# Fitting a nanobody to isopentenyl-diphosphate Delta-isomerase

The surface this nanobody covers on bacterial isopentenyl-diphosphate Delta-isomerase is built mostly from strands and loops, with aromatic and aliphatic side chains set among charged ones. The nanobody meets it mainly through CDR3, its third binding loop, with help from CDR1, CDR2 and the framework.

Target sequence: MELWDIYNEERIKTGRSIVRGIEMERGDYHLIVHIAIINSKSQMLVQRRQTTKKGWPGKWDISVGGCVIKGERSKQAAQRELREELGINLCFEEKRADFTINFDGGFDDIYVIKGDYDLAELCLQESEVLAVKWIDVDEIMKMIDKDEFVPYPKSYIQLLFDTVIRPVYL

Starting nanobody: QVQLVESGGGLVQPGGSLRLSCAASGFTLLGSIMIWVRQAPGKGPEWIAYIVSLRPSNRDDSTKGRFTISRDNAKNTLYLQMTSLKPEDTALYYCARIYIFFSDDIYRGPGTQVTVSS

The two are predicted to dock like this:
């Protein structure tokens, strides 16, 4: 049983919680996180979603994503999801989300991580992740055109890479 | 205010056809990711088909060859054309707007019942 803290539109905890899978009321929001891992060769670690996943089954996706559970902050969820899905242990203590996307159900915190990882040493969560690989931005764009990747806006994909190459904060 | 209202369901014989409609208000279908979902009694929701706002219609393989999603941007209406209906297609059908990064968070309509029986 996975519980979510409920936030209001100003991203303030309401003190209520909800079991995942129960329909949220309008005006109630939750948090999710996404991680894009980009290596020193300007390639993203992408995952192929298991064919049993409800959403986008069998499609290639960015590195990691998941829900913020009750009692967690965004960075704690990002650290936990990265470890669970890929077996990567990385401390998020000094990290902040690079940006946040507001959506109908809440807030999606995006973390862009620089890192070189040996794919053979990853421990994939078999129920969630079918395969992983390193690919560059041009190949992701081609895969979107071929309906092989989750059909993200191409500008979003480009922003993820630009965050590493041209940081948005100075 | 965002609103989705489905229609076109009903009782149909096996082998029959129906066209479901989903009228959207408070937002435009162009620029949105829309899905059709069905839920049979005692079963979890089944994601049938989706359409990405700037792309041609796409179909989920679960009903391959029988169900076709489309939209009319001028009428702000989403459609599901269903053919060769079978008793196992009996379910509540609803449309939803989803957030591309997390399919569990959907804004759905109340749905329209489809019943396929002799």
């Amino acid at each position: 049983m996975e519980l979510w803290d409920i936030y209001n539109e100003e991203r303030i905890k309401t003190g209520r919680s909800i079991v995942r899978g129960i329909e949220m009321e309008r005006g109630d929001y939750h948090l999710i996180v996404h991680i894009a891992i980009i290596n020193s060769k300007s390639q993203m670690l992408v995952q192929r979603r298991q064919t049993t996943k409800k959403g986008w089954p069998g499609k290639w996706d960015i590195s990691v994503g998941g829900c913020v559970i009750k009692g967690e902050r965004s960075k704690q969820a990002a650290q936990r999801e990265l470890r669970e899905e890929l077996g990567i242990n990385l401390c998020f203590e000094e990290k902040r989300a690079d940006f946040t996307i507001n959506f109908d159900g809440g807030f999606d915190d995006i973390y862009v991580i620089k890192g070189d990882y040996d794919l053979a040493e990853l421990c994939l969560q078999e129920s969630e992740v079918l395969a992983v690989k390193w690919i560059d931005v041009d190949e992701i764009m081609k895969m979107i055109d071929k309906d092989e990747f989750v059909p993200y806006p191409k500008s979003y994909i480009q922003l993820l890479f630009d965050t590493v190459i041209r940081p948005v904060y100075l | 205010q965002v609103q989705l209202v489905e229609s076109g369901g009903g009782l149909v014989q096996p082998g029959g056809s129906l066209r479901l409609s989903c009228a959207a208000s408070g937002f435009t279908l162009l620029g949105s990711i829309m899905i059709w979902v069905r839920q049979a009694p005692g079963k979890g929701p089944e994601w049938i088909a989706y359409i990405v706002s700037l792309r041609p219609s796409n179909r989920d393989d679960s009903t391959k060859g029988r169900f076709t999603i489309s939209r009319d941007n001028a009428k702000n209406t989403l459609y599901l054309q269903m053919t060769s209906l079978k008793p196992e297609d009996t379910a509540l059908y609803y449309c939803a707007r989803i957030y591309i990064f997390f399919s569990d968070d959907i804004y759905r309509g109340p749905g329209t019942q489809v019943t396929v029986s002799s």

Every structure and effect on binding described here is computed, not measured. Residues are numbered sequentially along each chain, without an antibody numbering scheme.

At the start, the binder's I33, W47, Y50, I98 and I100 gather around target W56. Binder F101 lies against target I101, Y152 and Y156, while binder F102 covers target W4, H30, I32 and C67. Each mutant is made from, and compared with, the parent: the best design so far.

## Charged residues around the rim

R55->E + D105->T leaves predicted affinity about the same, so the parent stays. Position 55 in CDR2 has no lasting contact with either charge, and position 105 in CDR3 only trades a brush with target W4 for one with H30. Such marginal residues probably have little to lose.

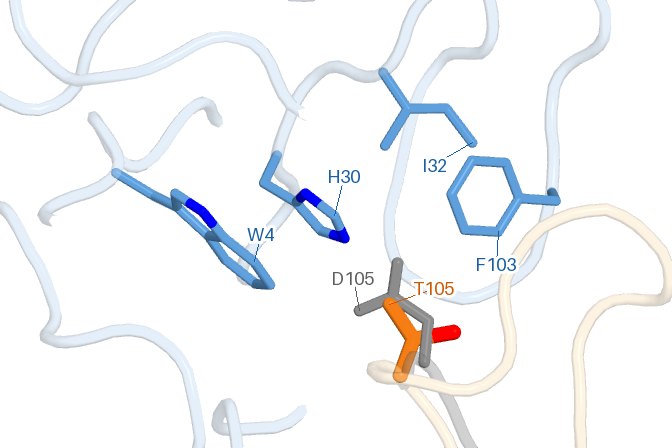
D105->T, with the old side chain in gray, the new one in orange, and target W4, H30, I32 and F103 in blue. Here and below, any dashes link polar atoms that lie close in one sampled model; the discussion ignores those that don't recur across predictions.

With R97->H + Y107->H, predicted binding is essentially unchanged, and neither mutation is kept. Neither original CDR3 residue holds the target steadily. H97 remains unengaged and H107 just grazes target E23.

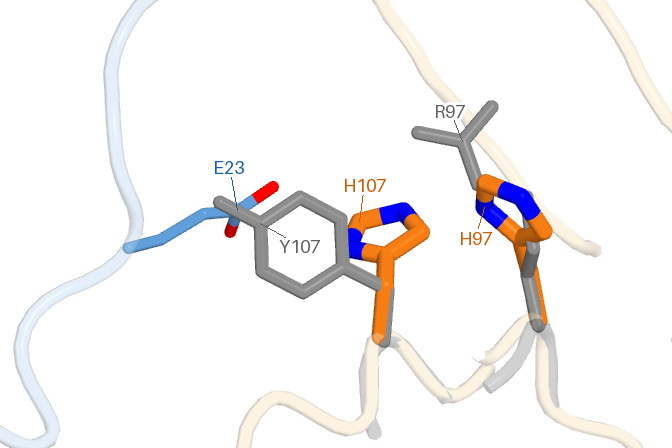
R97->H + Y107->H, with target E23 drawn and the parent overlaid on the mutant's pose.

## CDR3 between the strands and target W56

Y99->F + S103->N makes no real difference to predicted affinity and is set aside. Binder Y99 rests on target I32 and F103 and hydrogen-bonds to D108. Phenylalanine, lacking the hydroxyl, loses that bond and lies against target F103 and D104. Asparagine gives up the serine's contact with target G55. New packing against target R20 and E23 may compensate.

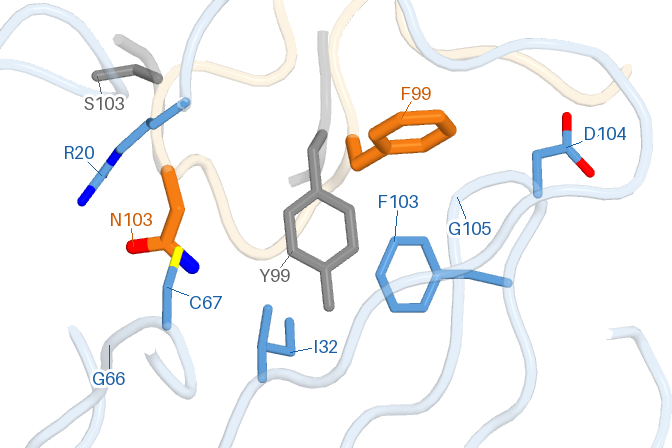
Y99->F + S103->N near target R20, I32, C67, F103 and D104, with the parent overlaid on the mutant's pose.

Predicted affinity holds level with Y99->H + Y107->D, leaving the parent in place. Histidine retains only the contact with target F103, and position 107 has no regular partner before or after. The tyrosine's bond to target D108 therefore seems to bring little net benefit.

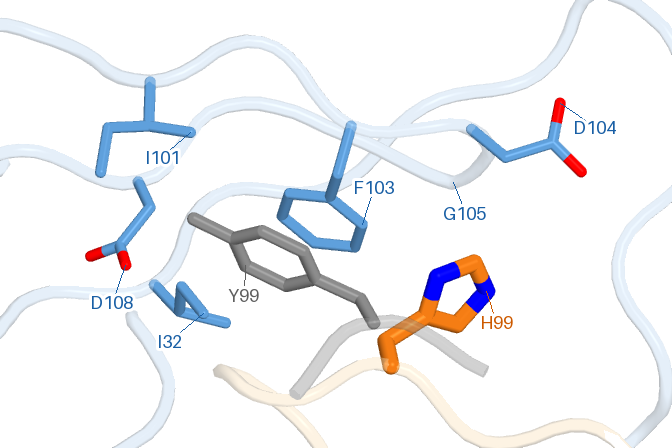
Y99->H beside target I32, I101, F103, D104 and D108.

For I98->V + Y99->G, predicted affinity rises sharply, and this mutant becomes the parent. Valine, one carbon smaller than isoleucine, still leans on target W56. Glycine surrenders the tyrosine's contacts, but its backbone now hydrogen-bonds to W56. Glycine allows backbone shapes that other residues find costly, so it may let CDR3 settle more comfortably, though the trimming at 98 could share the credit.

In this new parent, binder Y50 also hydrogen-bonds to target D147, binder S103 does so to target R49, and binder I106 rests against target K54.

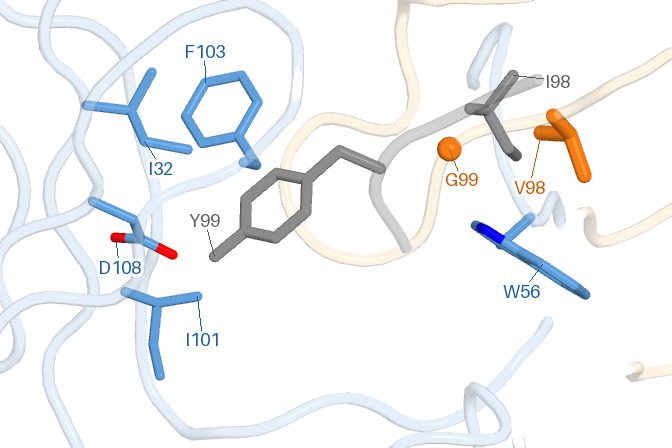
I98->V + Y99->G among target I32, W56, I101, F103 and D108.

G99->S + I106->E is expected to reduce affinity and is dropped. Serine preserves the backbone bond to target W56, but binder V98 leaves that ring and binder S103 loses its bond to target R49. Glutamate only skims target K54, despite their opposite charges. Either a less adaptable loop or the loss of isoleucine's packing could be responsible.

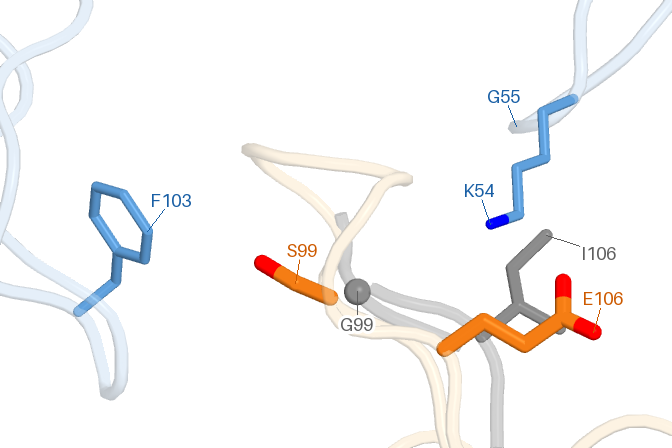
G99->S + I106->E with target K54, G55 and F103.

Predicted binding is far weaker with V98->L + I100->L, so the parent stands. There, V98 touches target W56 and I100 nestles against target V150, P151 and Y152. The mutant cannot be placed reliably, leaving its contacts unknown. Both replacements remain hydrophobic, which suggests that side-chain shape matters at one position or both.

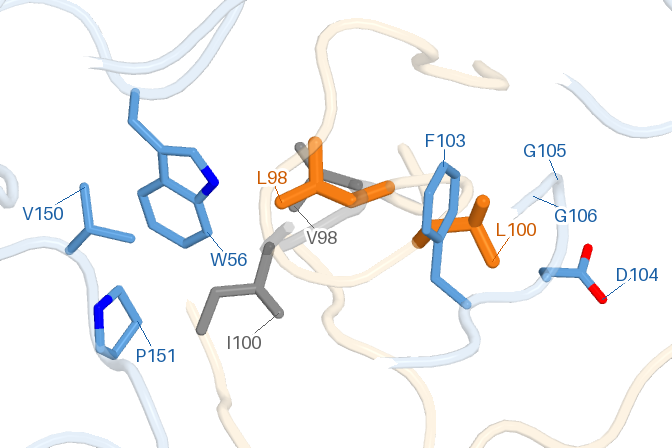
V98->L + I100->L laid onto the parent's pose, near target W56, F103, V150 and P151.

F101->P + S103->G sends predicted affinity steeply down and is discarded. The parent's F101 contacts target I101, Y152 and Y156, whereas proline sits against target I32 and F103, with a backbone bond to W56. Glycine loses the serine's bond to target R49 and makes only glancing contacts.

The binder shifts, gaining some interactions, including a salt bridge from its R97 to target D104, but its V98 and G99 let go of target W56. The new arrangement appears to be a poor substitute.

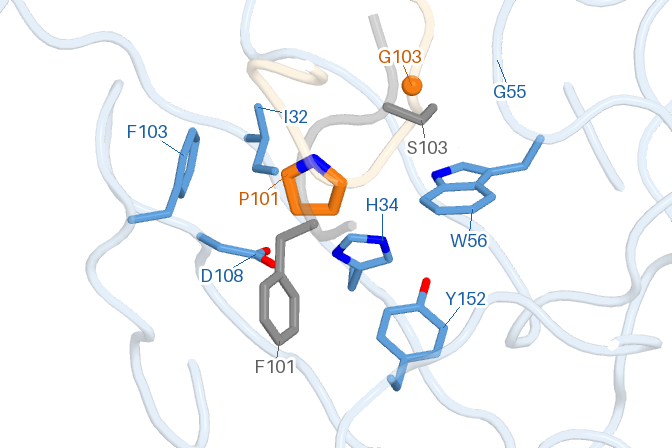
F101->P + S103->G among target I32, H34, G55, W56, F103 and Y152.

## The flanking loops and the sides of CDR3

With R55->Y + D105->V, predicted affinity falls a long way, and the parent is retained. Arginine's faint contacts with target I144, P151 and Y152 disappear, while position 105 has no steady partner either way. Binder V98 and I106 also lose their packing on target W56 and K54, respectively. Contacts at the mutated sites do not explain so large a drop.

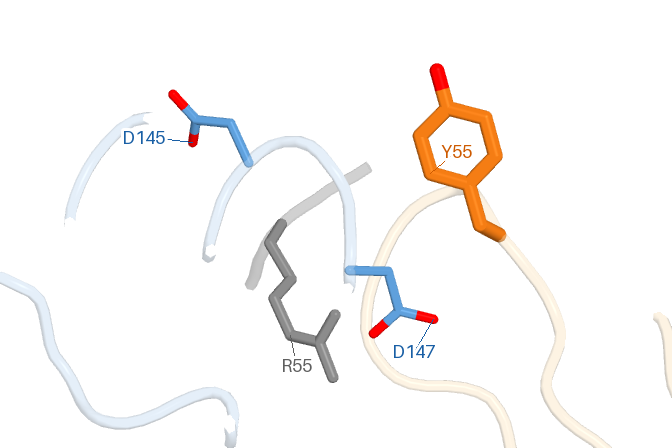
R55->Y near target D145 and D147, with the parent overlaid on the mutant's pose.

Y50->E + V98->W is expected to reduce affinity greatly and goes no further. In the parent, Y50 of CDR2 spans target W56, D147 and P151, and V98 also touches W56. No dependable pose emerges for the mutant. Plausibly, glutamate is repelled by D147, where tyrosine offered a hydrogen bond, or tryptophan overfills the valine's space.

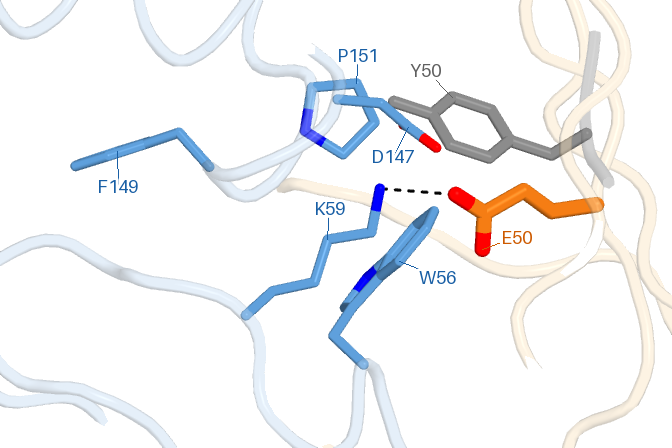
Y50->E with target W56, K59, D147, F149 and P151.

G31->D + I106->E gives weaker predicted binding and is not adopted. Position 31 in CDR1 makes no sustained contact in either form. Glutamate again reduces the packing on target K54 to a light touch, and binder I100 slips off target P151, although binder R97 gains the bridge to target D104. I106->E is a shared suspect in both mutants that carry it, but it is never tested alone.

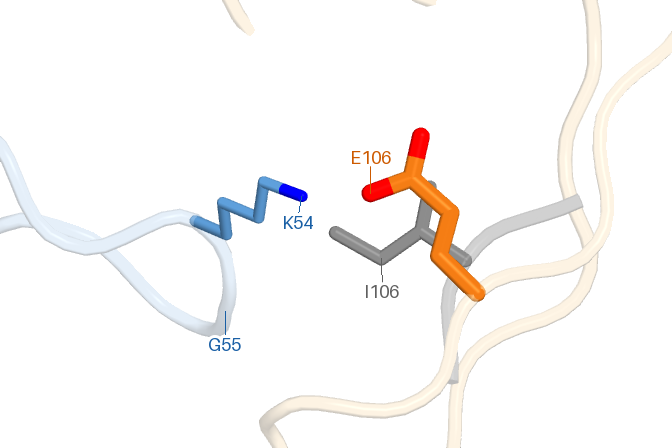
I106->E beside target K54 and G55.

## The polar site at target D61 and the surrounding aromatics

Predicted binding is stronger with S103->K + D105->I, which becomes the parent. Serine bonded to target R49 and touched G55. The much longer lysine forms a salt bridge with target D61, hydrogen-bonds to H34 and Y152, and lies along R49, W56 and V150. A hydrocarbon stem with a charged tip seems well suited to this mixed site, despite the nearby positive charge of R49.

Binder R97 also bridges to target D104, while binder I106 leaves target K54. Position 105 still lacks a steady contact, so lysine is the likelier contributor, though its effect is not isolated.

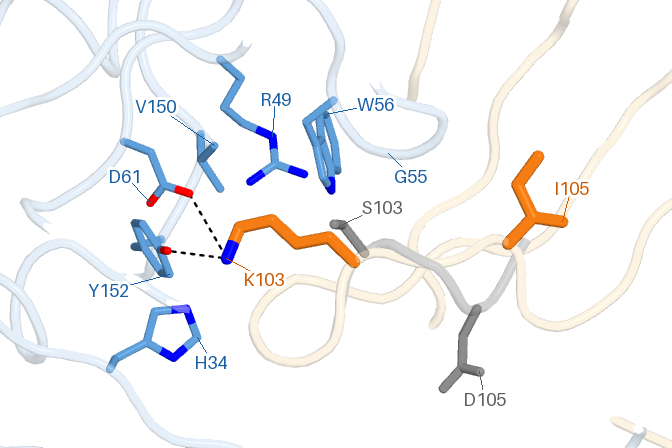
S103->K + D105->I with target H34, R49, W56, D61, V150 and Y152.

Y50->F + R97->I lowers predicted affinity, so both mutations are left behind. Phenylalanine keeps the packing against target W56, D147 and P151 but cannot make the hydroxyl's bond to D147. Isoleucine removes the salt bridge to target D104. Either polar loss could matter, since the mutant that tolerated R97->H had no such bridge to lose.

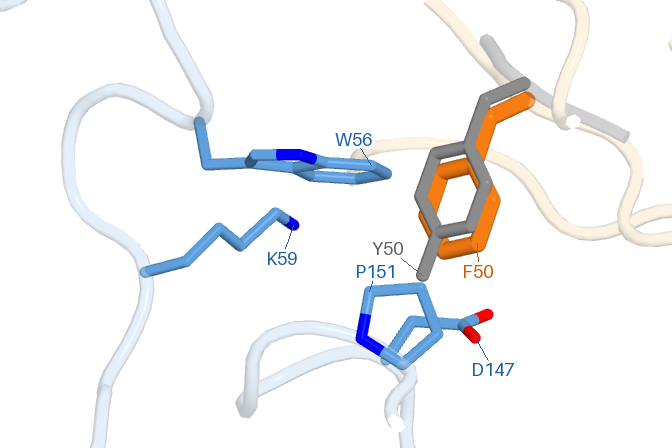
Y50->F beside target W56, K59, D147 and P151.

Predicted affinity falls for Y50->I + F102->I, and the parent remains. I50 holds only target W56, giving up D147 and P151. I102 retains target H30, I32 and F103 but no longer reaches W4 or C67, and binder D104 loses its salt bridge to target R20. Isoleucine apparently cannot cover these broad patches as a ring does.

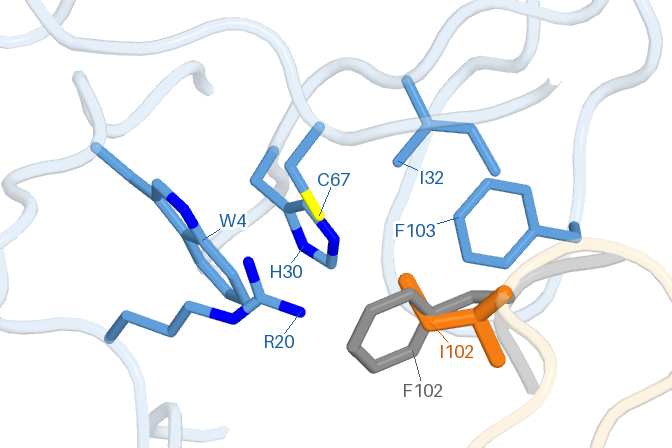
F102->I among target W4, R20, H30, I32, C67 and F103.

V98->F + K103->H makes predicted binding much weaker and is not carried forward. Phenylalanine contacts target G55 as well as W56, but binder G99 loses its backbone bond to W56, perhaps through crowding. Histidine hydrogen-bonds to target D61 and Y152, yet, being shorter and usually neutral, lacks lysine's salt bridge and its reach to H34 and V150. Binder Y50 and F102 also lose target P151 and C67, respectively.

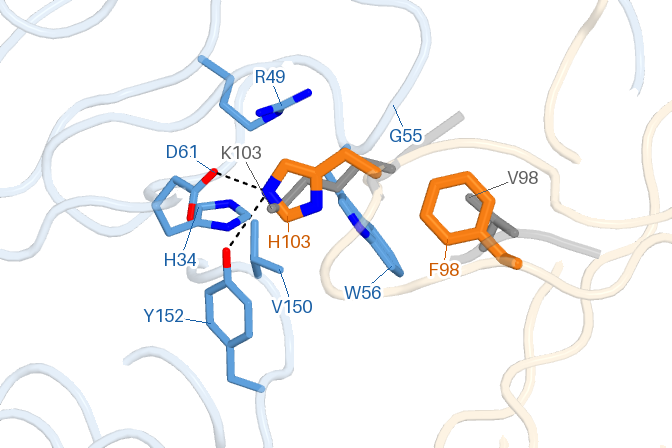
V98->F + K103->H with target H34, R49, G55, W56, D61 and Y152.

## The whole interface

The best design carries I98->V + Y99->G + S103->K + D105->I. Its predicted binding is far stronger than that of the starting nanobody, with moderate confidence in the modelled interface.

Final nanobody: QVQLVESGGGLVQPGGSLRLSCAASGFTLLGSIMIWVRQAPGKGPEWIAYIVSLRPSNRDDSTKGRFTISRDNAKNTLYLQMTSLKPEDTALYYCARVGIFFKDIIYRGPGTQVTVSS

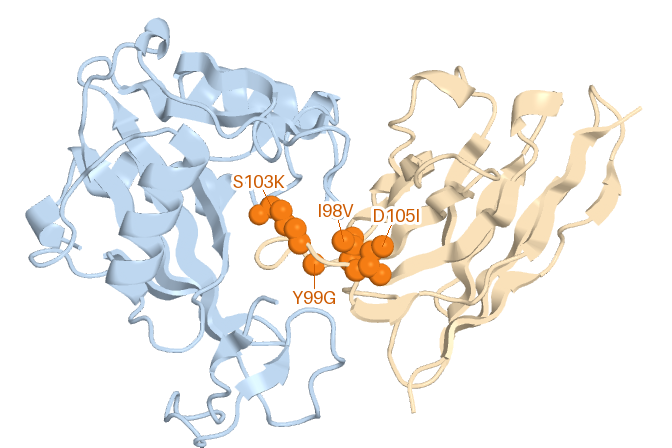
The final complex, with the target in pale blue, the binder in pale orange, and side chains that differ from the start as orange spheres.

The predictions favor a binder that surrounds target W56 closely. Binder I33, W47 and Y50 supply packing, together with a compact valine at 98 and a glycine at 99 whose backbone bonds to the tryptophan. Next along CDR3, isoleucine at 100 and aromatic rings at 101 and 102 cover the hydrophobic patches around target P151, Y152 and I32.

The favored polar residues each have a specific partner: a long, positive lysine at 103 for target D61, tyrosine at 50 for target D147, arginine at 97 for target D104, and aspartate at 104 for target R20.

Because the mutations come in pairs, these individual preferences are inferences. Within that limit, the predictions argue against bulky rings at 98, leucines at 98 and 100 together, proline at 101, glutamate at 106, and giving up the aromatic side chains at 50 and 102.